# Reshaping an antibody against a PqqD family protein

The surface this antibody covers is mostly helical, with hydrophobic side chains bordered by charged ones, and extends to a short strand and the N-terminal tail. It belongs to a PqqD family protein from Thermoplasmata, and the sequence shown may be one domain of that protein.

Target sequence: MKKLNLKLKPIRQIDWIEENGLIRLKVIKFRSRLGQWLCRCFKRPNYFFINLDEIGSFIWKKCNGKNTIEEILQELEEKYGKEMMKERLIIFLQMLEKYGYIRYEE

Starting antibody variable domains: VH: EVQLVESGGGLVQPGGSLRLSCAASGFTFSFIDIHWVRQAPGKGLEWVAYILSIVDLIYYADSVKGRFTISADTSKNTAYLQMNSLRAEDTAVYYCARIRPKLGVYIGRSFSLAYWGQGTLVTVSS VL: DIQMTQSPSSLSASVGDRVTITCRASQSIDDDLAWYQQKPGKAPKLLIYSASKLASGVPSRFSGSRSGTDFTLTISSLQPEDFATYYCQQDYSFPYTFGQGTKVEIK

Backbone model:
């Protein structure tokens, strides 16, 4: 089983916007030419938003390729002081990585 | 469809050992984040152990620490609970359970146990 | 460890009654409180998470609330399928801990 190295640096891979201090991820629906053509034909945007809460927004802003997972965890614990922050962070980052919204760099 | 299926329960003498399995299916992630919760006959629920496999975070209840070992095999989507030095008070139905992680809204809030198996009975009796 | 004190231990009620179950945490746990329903021979079912949020597929007659370290599960109009045992549980920190349960019985 491959373990996640906490010295890895997450880096954002998709566009987002910020509203009132909260992040909204801009997710592309279709990358194929057919899917893009269908969106134009039905006059629908080829994207949707995923709204992050306060903690998710804080993490996302730190996923700039300059902060290790370990450093992000330290900042989360200082700012929020909530129990189980490591578990929350790891699960959140793994979800983002699985969907391709971030990647990890050394 | 998300499913959790426990197995490995049975009758064992005090001081004996037993290994429980929790097979997970229908999940989209390649890591194991499984809780074990037990319920003695006619009694309430007691949390036992937790594993987050990708970073080896493991926690135990004090009542089982040093006797039980939780582990995971990611290739089989299965968590295990190795129970050693079993005592009569370990007699219970053992459930495995998992959170419902949801990207976007309130990921940092919901660590409640949304998915449960049907349980496996462990009886420790001389 | 965080103790969860649940009351009452049991209650009898009729279909249509409003039922209130309470749970007190031994320390602050924010909104990190869940409610589960369990029927005999079945696994627990999550009803309420984060003190007040309804789990997927749970009828709107169930609701949860918080006042400090006191938490309440309310069933606004009891239905025949609601006769079960109810547990509160804190998910603030390990070890997770449960209340002792409240058995809701038909009157």
């Amino acid at each position: 089983m491959k373990k996640l190295n906490l010295k890895l640096k997450p880096i954002r891979q998709i566009d987002w916007i910020e509203e009132n201090g909260l992040i909204r991820l801009k997710v592309i629906k279709f990358r194929s030419r057919l899917g893009q053509w269908l969106c134009r034909c039905f006059k629908r945007p080829n994207y949707f938003f995923i709204n992050l809460d306060e903690i998710g927004s804080f993490i996302w802003k730190k996923c700039n390729g300059k902060n290790t997972i370990e450093e992000i965890l330290q900042e989360l614990e200082e700012k929020y002081g909530k129990e189980m922050m490591k578990e929350r962070l790891i699960i959140f980052l793994q979800m983002l990585e699985k969907y391709g919204y971030i990647r990890y760099e050394e | 469809e998300v499913q959790l299926v426990e197995s490995g329960g049975g009758l064992v003498q005090p001081g004996g050992s037993l290994r429980l399995s929790c097979a997970a299916s229908g999940f989209t992630f390649s890591f194991i984040d499984i809780h074990w919760v037990r319920q003695a006959p006619g009694k309430g629920l007691e949390w036992v152990a937790y594993i987050l496999s990708i970073v080896d975070l493991i926690y135990y209840a004090d009542s089982v620490k040093g006797r039980f070992t939780i582990s995971a095999d990611t290739s089989k989507n299965t968590a295990y609970l190795q129970m050693n030095s079993l005592r009569a008070e370990d007699t219970a139905v053992y459930y495995c359970a998992r959170i419902r992680p949801k990207l976007g809204v309130y990921i940092g809030r919901s660590f409640s146990l949304a998915y449960w198996g049907q349980g496996t009975l462990v009886t420790v009796s001389s | 460890d965080i103790q969860m004190t649940q009351s009452p231990s049991s209650l009898s009620a009729s279909v249509g009654d409003r039922v209130t179950i309470t749970c007190r945490a031994s320390q602050s746990i924010d909104d990190d409180l869940a409610w589960y329903q369990q029927k005999p021979g079945k696994a627990p079912k999550l009803l309420i998470y984060s003190a007040s949020k309804l789990a997927s597929g749970v009828p709107s007659r169930f609701s949860g609330s918080r006042s400090g370290t006191d938490f309440t599960l309310t069933i606004s109009s009891l239905q025949p399928e609601d006769f079960a045992t109810y547990y509160c549980q804190q998910d603030y920190s390990f070890p997770y801990t449960f209340g002792q349960g409240t058995k809701v019985e038909i009157k």

All structures and binding outcomes here come from computation, and none has been measured. Numbering runs sequentially along each chain, without an antibody numbering scheme.

At the start, CDR-H3 lies against the target's Ile91, Phe92 and Met95, with CDR-H1 alongside. CDR-H2 reaches the tail, and the light chain meets target residues Lys82 to Met84. Each round modifies the running best, initially this design.

## Round 1

Are heavy-chain I99F and F111Q favourable or unfavourable for binding? Strongly unfavourable, the prediction says.

In CDR-H3, heavy-chain Ile99 touches the target's Ile91, while Phe111 covers Met84, Glu87, Arg88 and Ile91. The variant cannot be placed reliably, so its contacts are unknown. Polar glutamine may suit this patch poorly, or the added ring may crowd it.

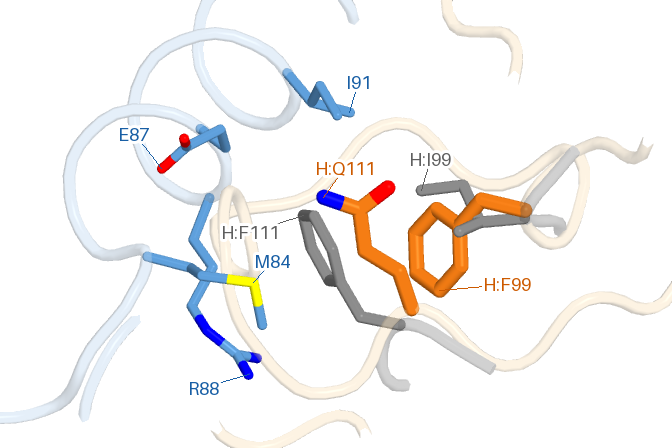
Heavy-chain F111Q and I99F overlaid on the earlier pose near target Met84, Glu87, Arg88 and Ile91, with old side chains gray, new ones orange and target residues blue. Here and below, any dashes link polar atoms that lie close in one sampled model; the text counts only contacts that most of the models share.

## Round 2

Are heavy-chain F111L and light-chain Y96F bad news? Yes, predicted binding suffers.

Heavy-chain Leu111 keeps the target's Met84 and Arg88 but misses Glu87 and Ile91. Light-chain Phe96, in CDR-L3, still touches Met84 without its hydroxyl. Leucine's shorter reach is a plausible cause, though the pair is not separated.

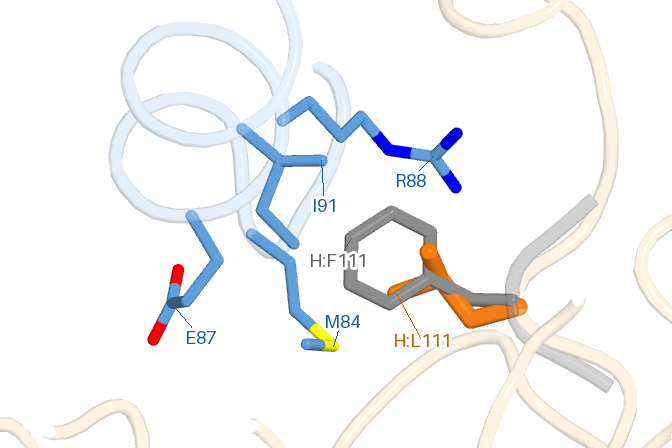
Heavy-chain F111L beside target Met84, Glu87, Arg88 and Ile91.

## Round 3

Would heavy-chain F111W with light-chain D30E and S93K be a step backward? Yes, modelled binding worsens sharply.

Light-chain Glu30 in CDR-L1 keeps the salt bridge to target Lys82, and Lys93 in CDR-L3 still touches Glu83. Heavy-chain Trp111 loses target Glu87, and the antibody shifts, giving up CDR-H1 contacts with Gln94 and Lys98. The larger ring may not fit where phenylalanine does.

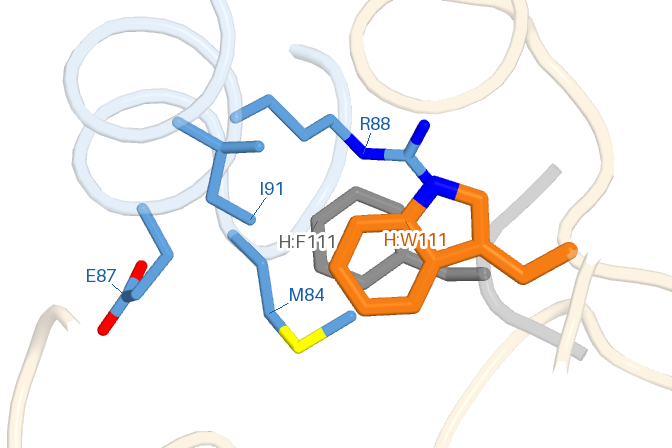
Heavy-chain F111W beside target Met84, Glu87, Arg88 and Ile91.

## Round 4

Do heavy-chain S53D and Y106D leave the target bound more firmly than the running best does? Yes, more firmly in the prediction, and both are carried forward.

In CDR-H2, position 53 trades a backbone hydrogen bond to target Lys3 for contact with Met1. In CDR-H3, position 106 loses its backbone hydrogen bond to the target's Asp53 and now only grazes it, while neighbouring Val105 gains packing on target Asn51. These contacts do not readily explain the gain.

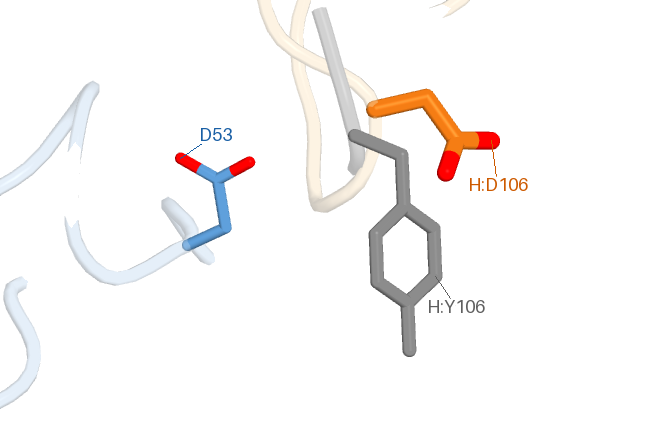
Heavy-chain Y106D beside the target's Asp53.

## Round 5

Are heavy-chain Y50S, D56E and G104D favourable or unfavourable? They are computed to be unfavourable.

In CDR-H2, Ser50 loses tyrosine's faint contact with target Glu87 and Ile91, and Glu56 touches Lys3 without aspartate's salt bridge. In CDR-H3, Gly104 skims target residues Ile50 to Asp53, whereas its replacement brushes only Ile50. Heavy-chain Phe31 also leaves target Ile91 and Gln94, so the damage looks distributed.

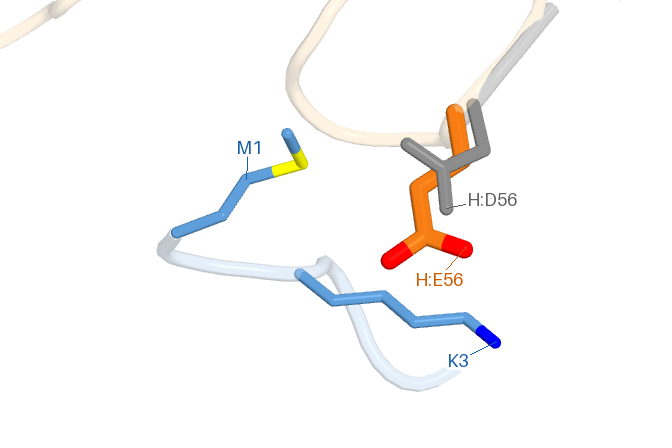
Heavy-chain D56E beside target Met1 and Lys3.

## Round 6

Do light-chain D32Y and Y96W spell trouble for binding? No, the predicted news is neutral, and the running best stands.

In CDR-L1, Tyr32 packs against target Arg88 and hydrogen-bonds to it, but the salt bridges from light-chain Asp30 and Asp32 to Lys82 disappear. Light-chain Trp96 keeps target Met84. The new contact may offset the lost ones.

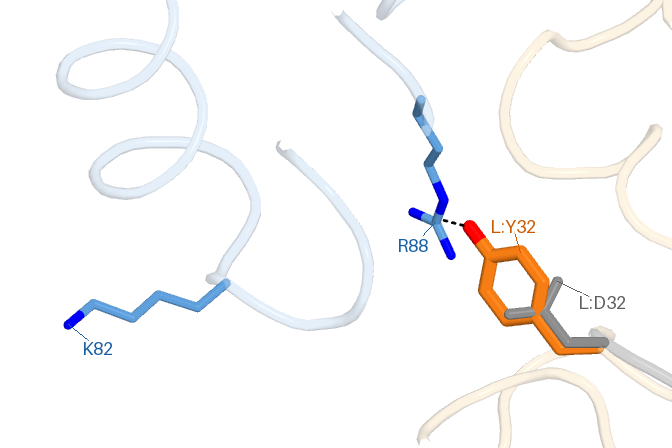
Light-chain D32Y with target Lys82 and Arg88.

## Round 7

Would heavy-chain D53G and L103R set this binder back? Yes, binding is expected to worsen.

Heavy-chain Gly53 exchanges contact with target Met1 for a backbone hydrogen bond to Lys3. In CDR-H3, Leu103 nestles among the target's Ile50, Phe92, Met95, Leu96, Tyr99 and Tyr101, whereas arginine keeps only Ile50 and the tyrosines. Burying a charge is costly, which probably keeps it out of this hydrophobic pocket.

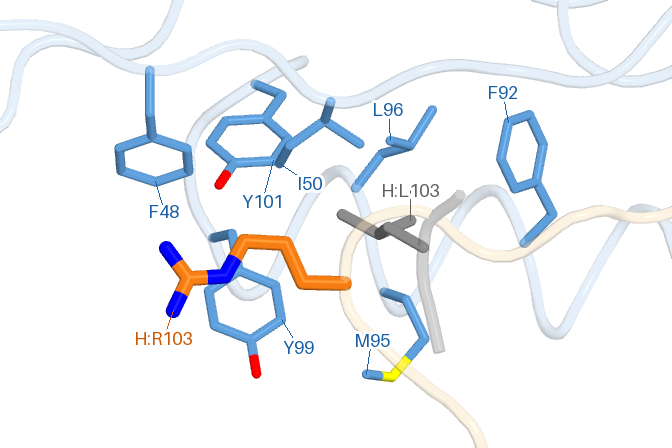
Heavy-chain L103R among target Phe48, Ile50, Phe92, Met95, Leu96, Tyr99 and Tyr101.

## Round 8

With heavy-chain Y50I and light-chain D30G and D91N, is the target held more firmly? No, less firmly, according to the model.

Heavy-chain Ile50 now rests on target Glu87, and light-chain Asn91 in CDR-L3 turns a faint contact with Arg88 into a backbone hydrogen bond. However, light-chain Gly30 cannot bridge to target Lys82. Target Glu87 also loses heavy-chain Tyr59 and finds heavy-chain Asp33 nearby, so charge repulsion may contribute.

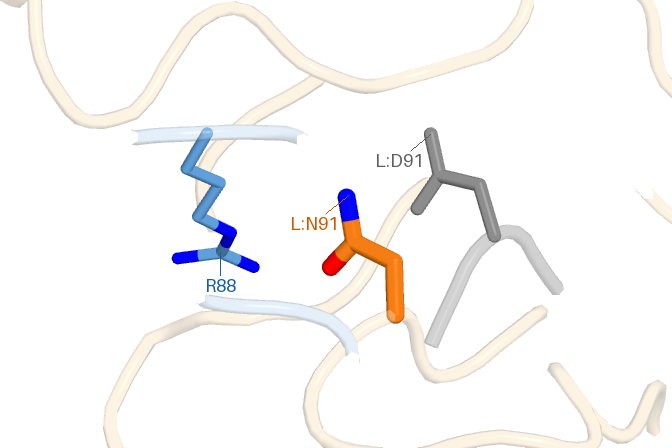
Light-chain D91N beside target Arg88.

## Round 9

Do heavy-chain G104Y and light-chain F94T favour binding? No, they are predicted to be very unfavourable.

Heavy-chain Tyr104 settles on target Ile50, but nearby Pro101 and Leu103 lose Met95 and Phe92, respectively. Light-chain Thr94 in CDR-L3 retains target Met84 with a smaller side chain. Both replacements of Gly104 accompany losses, suggesting that the loop needs glycine's small size or flexibility.

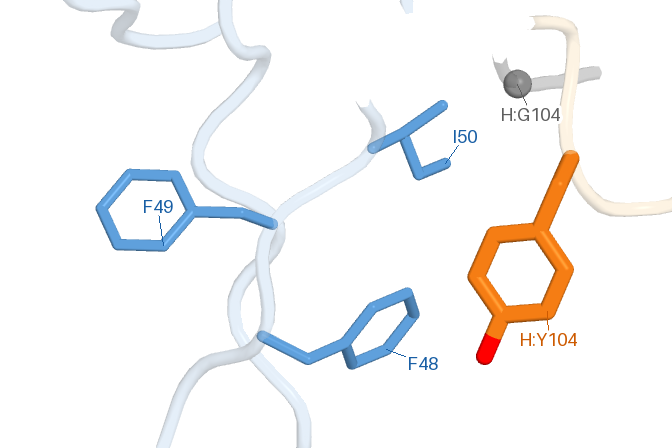
Heavy-chain G104Y near target Phe48, Phe49 and Ile50, with the earlier binder overlaid on the new pose.

## Round 10

Are heavy-chain D53A, D56V and F111M bad news? Yes, computed binding suffers badly.

No trustworthy pose emerges. The substitutions remove two CDR-H2 acids, one touching target Met1 and one paired with Lys3, along with the ring covering Met84 and Ile91. Weakening two separate regions may be too much.

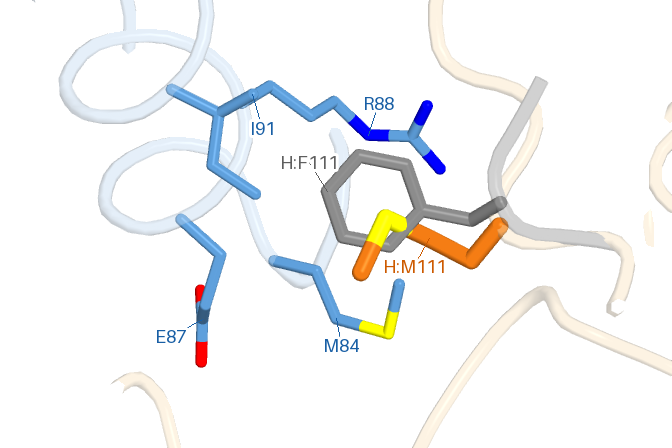
Heavy-chain F111M overlaid on the earlier pose near target Met84, Glu87, Arg88 and Ile91.

## Round 11

Would heavy-chain D56E and Y59K be a step backward? Yes, predicted binding declines.

This time heavy-chain Glu56 keeps the salt bridge to target Lys3. Also in CDR-H2, Lys59 pairs with target Glu83 but abandons tyrosine's packing and hydrogen bond with Glu87. Heavy-chain Phe111 loses target Met84 too. The new charge pair apparently does not make up for these losses.

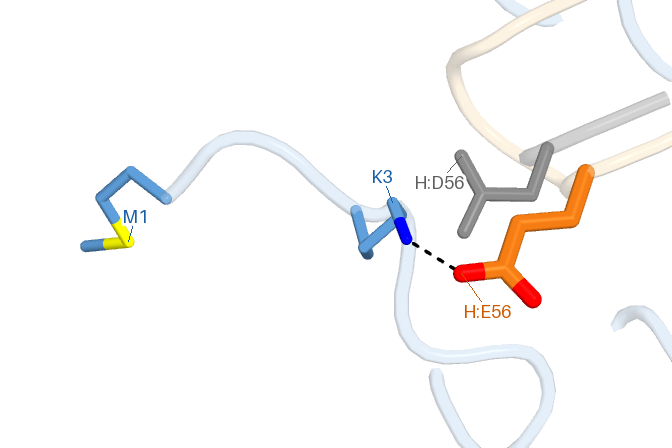
Heavy-chain D56E beside target Met1 and Lys3.

## Round 12

Do heavy-chain F29L and Y59R tighten the hold on the target? No, the modelled hold is looser.

In CDR-H1, Leu29 preserves phenylalanine's contacts with target Met95 and Lys98. Heavy-chain Arg59 finds no stable partner. Together with the previous round, this suggests that a positive charge is no substitute for tyrosine's ring and hydroxyl against target Glu87.

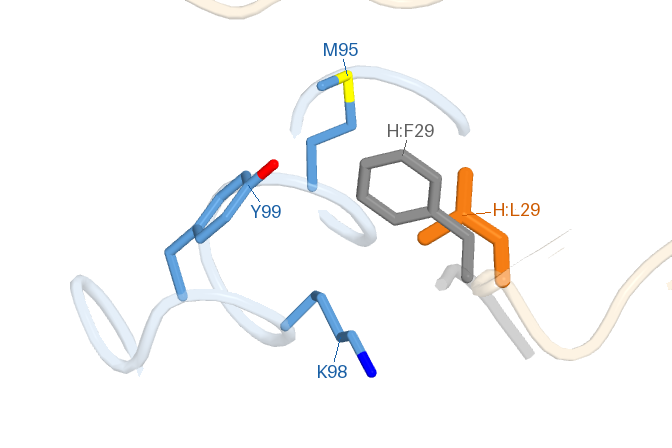
Heavy-chain F29L beside target Met95, Lys98 and Tyr99.

## Round 13

Are heavy-chain I54V and light-chain D32N favourable or unfavourable? Neither; the prediction looks neutral, so neither is kept.

In CDR-H2, Val54 loses isoleucine's packing on target Leu4 and Gln94 but keeps the backbone hydrogen bond with Leu4, which may matter more. Light-chain Asn32 just grazes target Arg88, and both salt bridges to Lys82 vanish at little apparent cost.

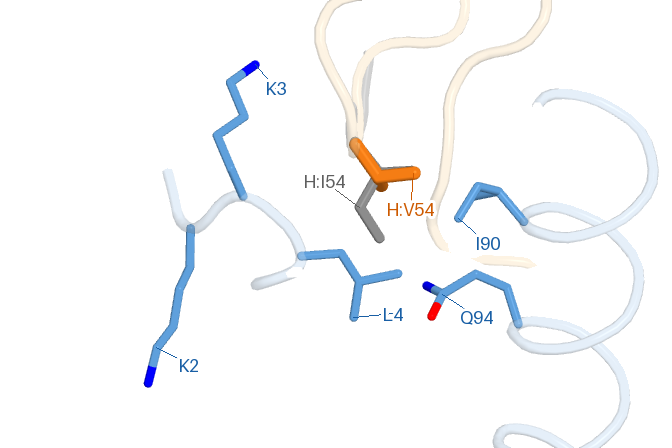
Heavy-chain I54V among target Lys2, Lys3, Leu4, Ile90 and Gln94.

## Round 14

Are heavy-chain P101L, V105P and I107F bad news? No, good news: predicted binding rises, and all three join the running best.

All lie in CDR-H3. Where Ile107 touches only target Phe92, Phe107 spans Ile91, Phe92 and Met95. Heavy-chain Leu101 keeps target Met95. Heavy-chain Pro105 gives up valine's packing and backbone hydrogen bond with target Asn51, and Leu103 loses Ile50. Broader hydrophobic coverage plausibly outweighs these losses, though no substitution is tested alone.

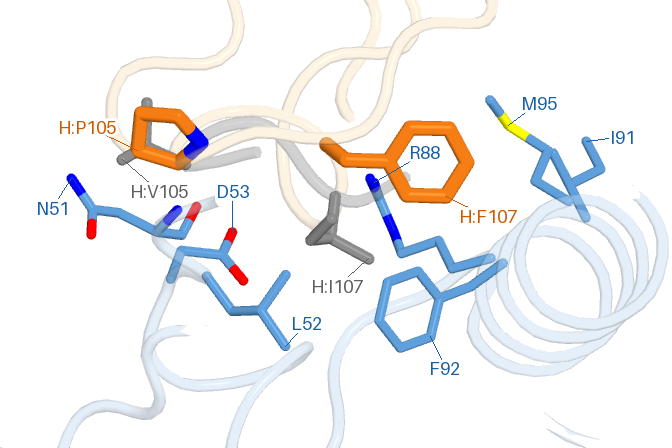
Heavy-chain I107F and V105P with target Asn51, Leu52, Asp53, Arg88, Ile91, Phe92 and Met95.

## Round 15

Would heavy-chain V55I and light-chain D32Y be a step backward? No, in the model it is more like standing still, and neither is adopted.

In CDR-H2, the longer Ile55 adds target Lys86 to valine's contact with Ile90, while Tyr59 loses its packing on Glu87. Light-chain Tyr32 again leans on target Arg88 as the Lys82 salt bridges go. Gains and losses seem to balance.

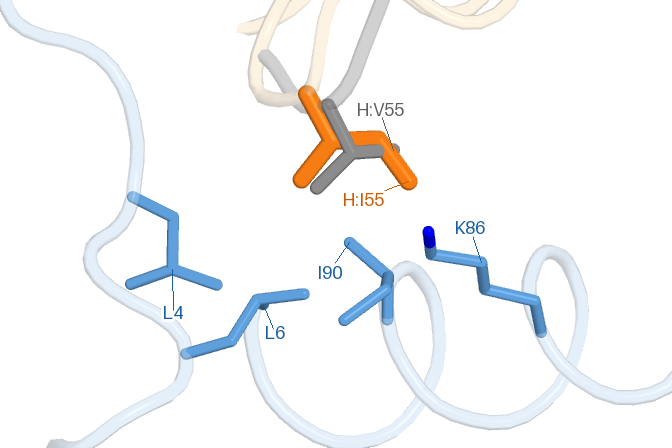
Heavy-chain V55I among target Leu4, Leu6, Lys86 and Ile90.

## Round 16

On the current running best, do light-chain D32Y and Y96W bind the target more firmly? No, about as firmly by prediction, so nothing is carried forward.

As in round 6, light-chain Trp96 stays on target Met84 and Tyr32 swaps Lys82 for Arg88, here without a hydrogen bond. This edge of the interface appears tolerant.

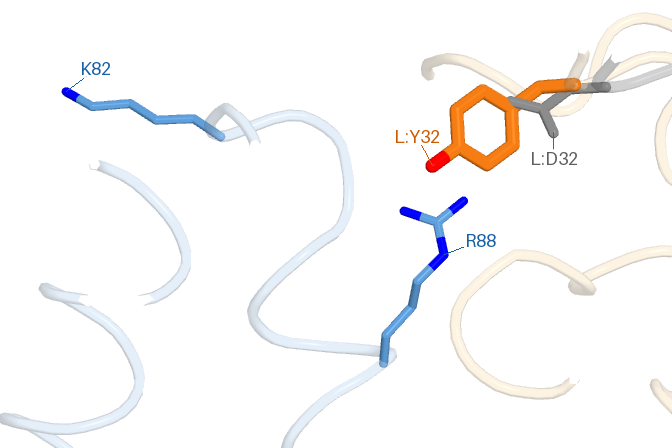
Light-chain D32Y with target Lys82 and Arg88.

## Round 17

Are heavy-chain L101K and light-chain D91N and Y92S favourable or unfavourable? Deeply unfavourable, as computed.

The complex has no dependable pose. Beforehand, light-chain Asp91 and Tyr92 in CDR-L3 only brush the target, around Met84, while heavy-chain Leu101 rests on Met95. A charge placed against that hydrophobic surface is a likely, but unproven, cause.

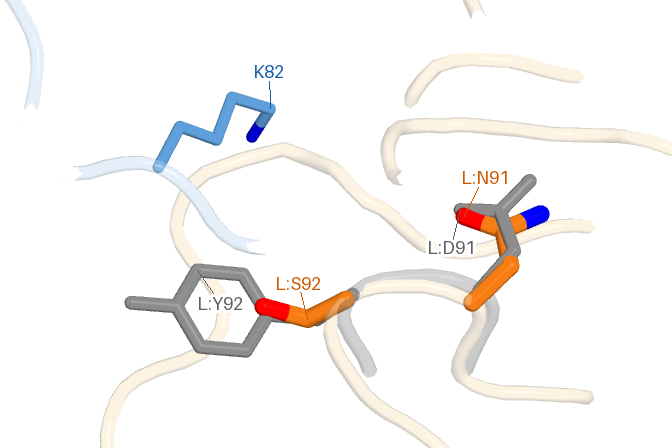
Light-chain Y92S and D91N overlaid on the earlier pose near target Lys82.

## What this target wants

The best design comes from round 14 and carries heavy-chain S53D, P101L, V105P, Y106D and I107F. It has a confidently modelled interface and is predicted to bind better than the start.

Final sequences: VH: EVQLVESGGGLVQPGGSLRLSCAASGFTFSFIDIHWVRQAPGKGLEWVAYILDIVDLIYYADSVKGRFTISADTSKNTAYLQMNSLRAEDTAVYYCARIRLKLGPDFGRSFSLAYWGQGTLVTVSS VL: DIQMTQSPSSLSASVGDRVTITCRASQSIDDDLAWYQQKPGKAPKLLIYSASKLASGVPSRFSGSRSGTDFTLTISSLQPEDFATYYCQQDYSFPYTFGQGTKVEIK

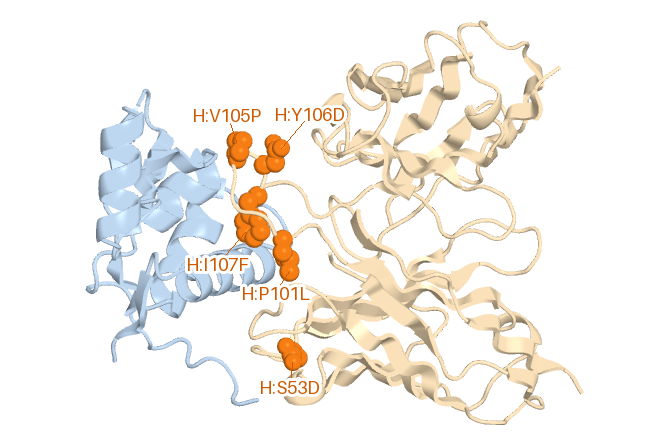
The final complex, with the target pale blue, the binder pale orange and side chains that differ from the start as orange spheres.

The predictions favour hydrophobic CDR-H3 side chains on the target's helical face: heavy-chain Leu103 in the pocket around Phe92 and Leu96, Leu101 on Met95, and Phe107 across Ile91, Phe92 and Met95. They also favour heavy-chain Phe111 between target Met84 and Ile91, since every variant replacing it fares worse, though always with other substitutions present.

Around that core, they favour heavy-chain Tyr59 against target Glu87, Asp56 paired with Lys3, and a backbone hydrogen bond from position 54 to Leu4. Light-chain positions 32 and 96 accept some variety, and the salt bridges to target Lys82 look dispensable.

On the same computed evidence, avoid positive charges at heavy-chain positions 59, 101 and 103, bulk or charge in place of Gly104, and new peripheral contacts that come at the expense of packing in the core.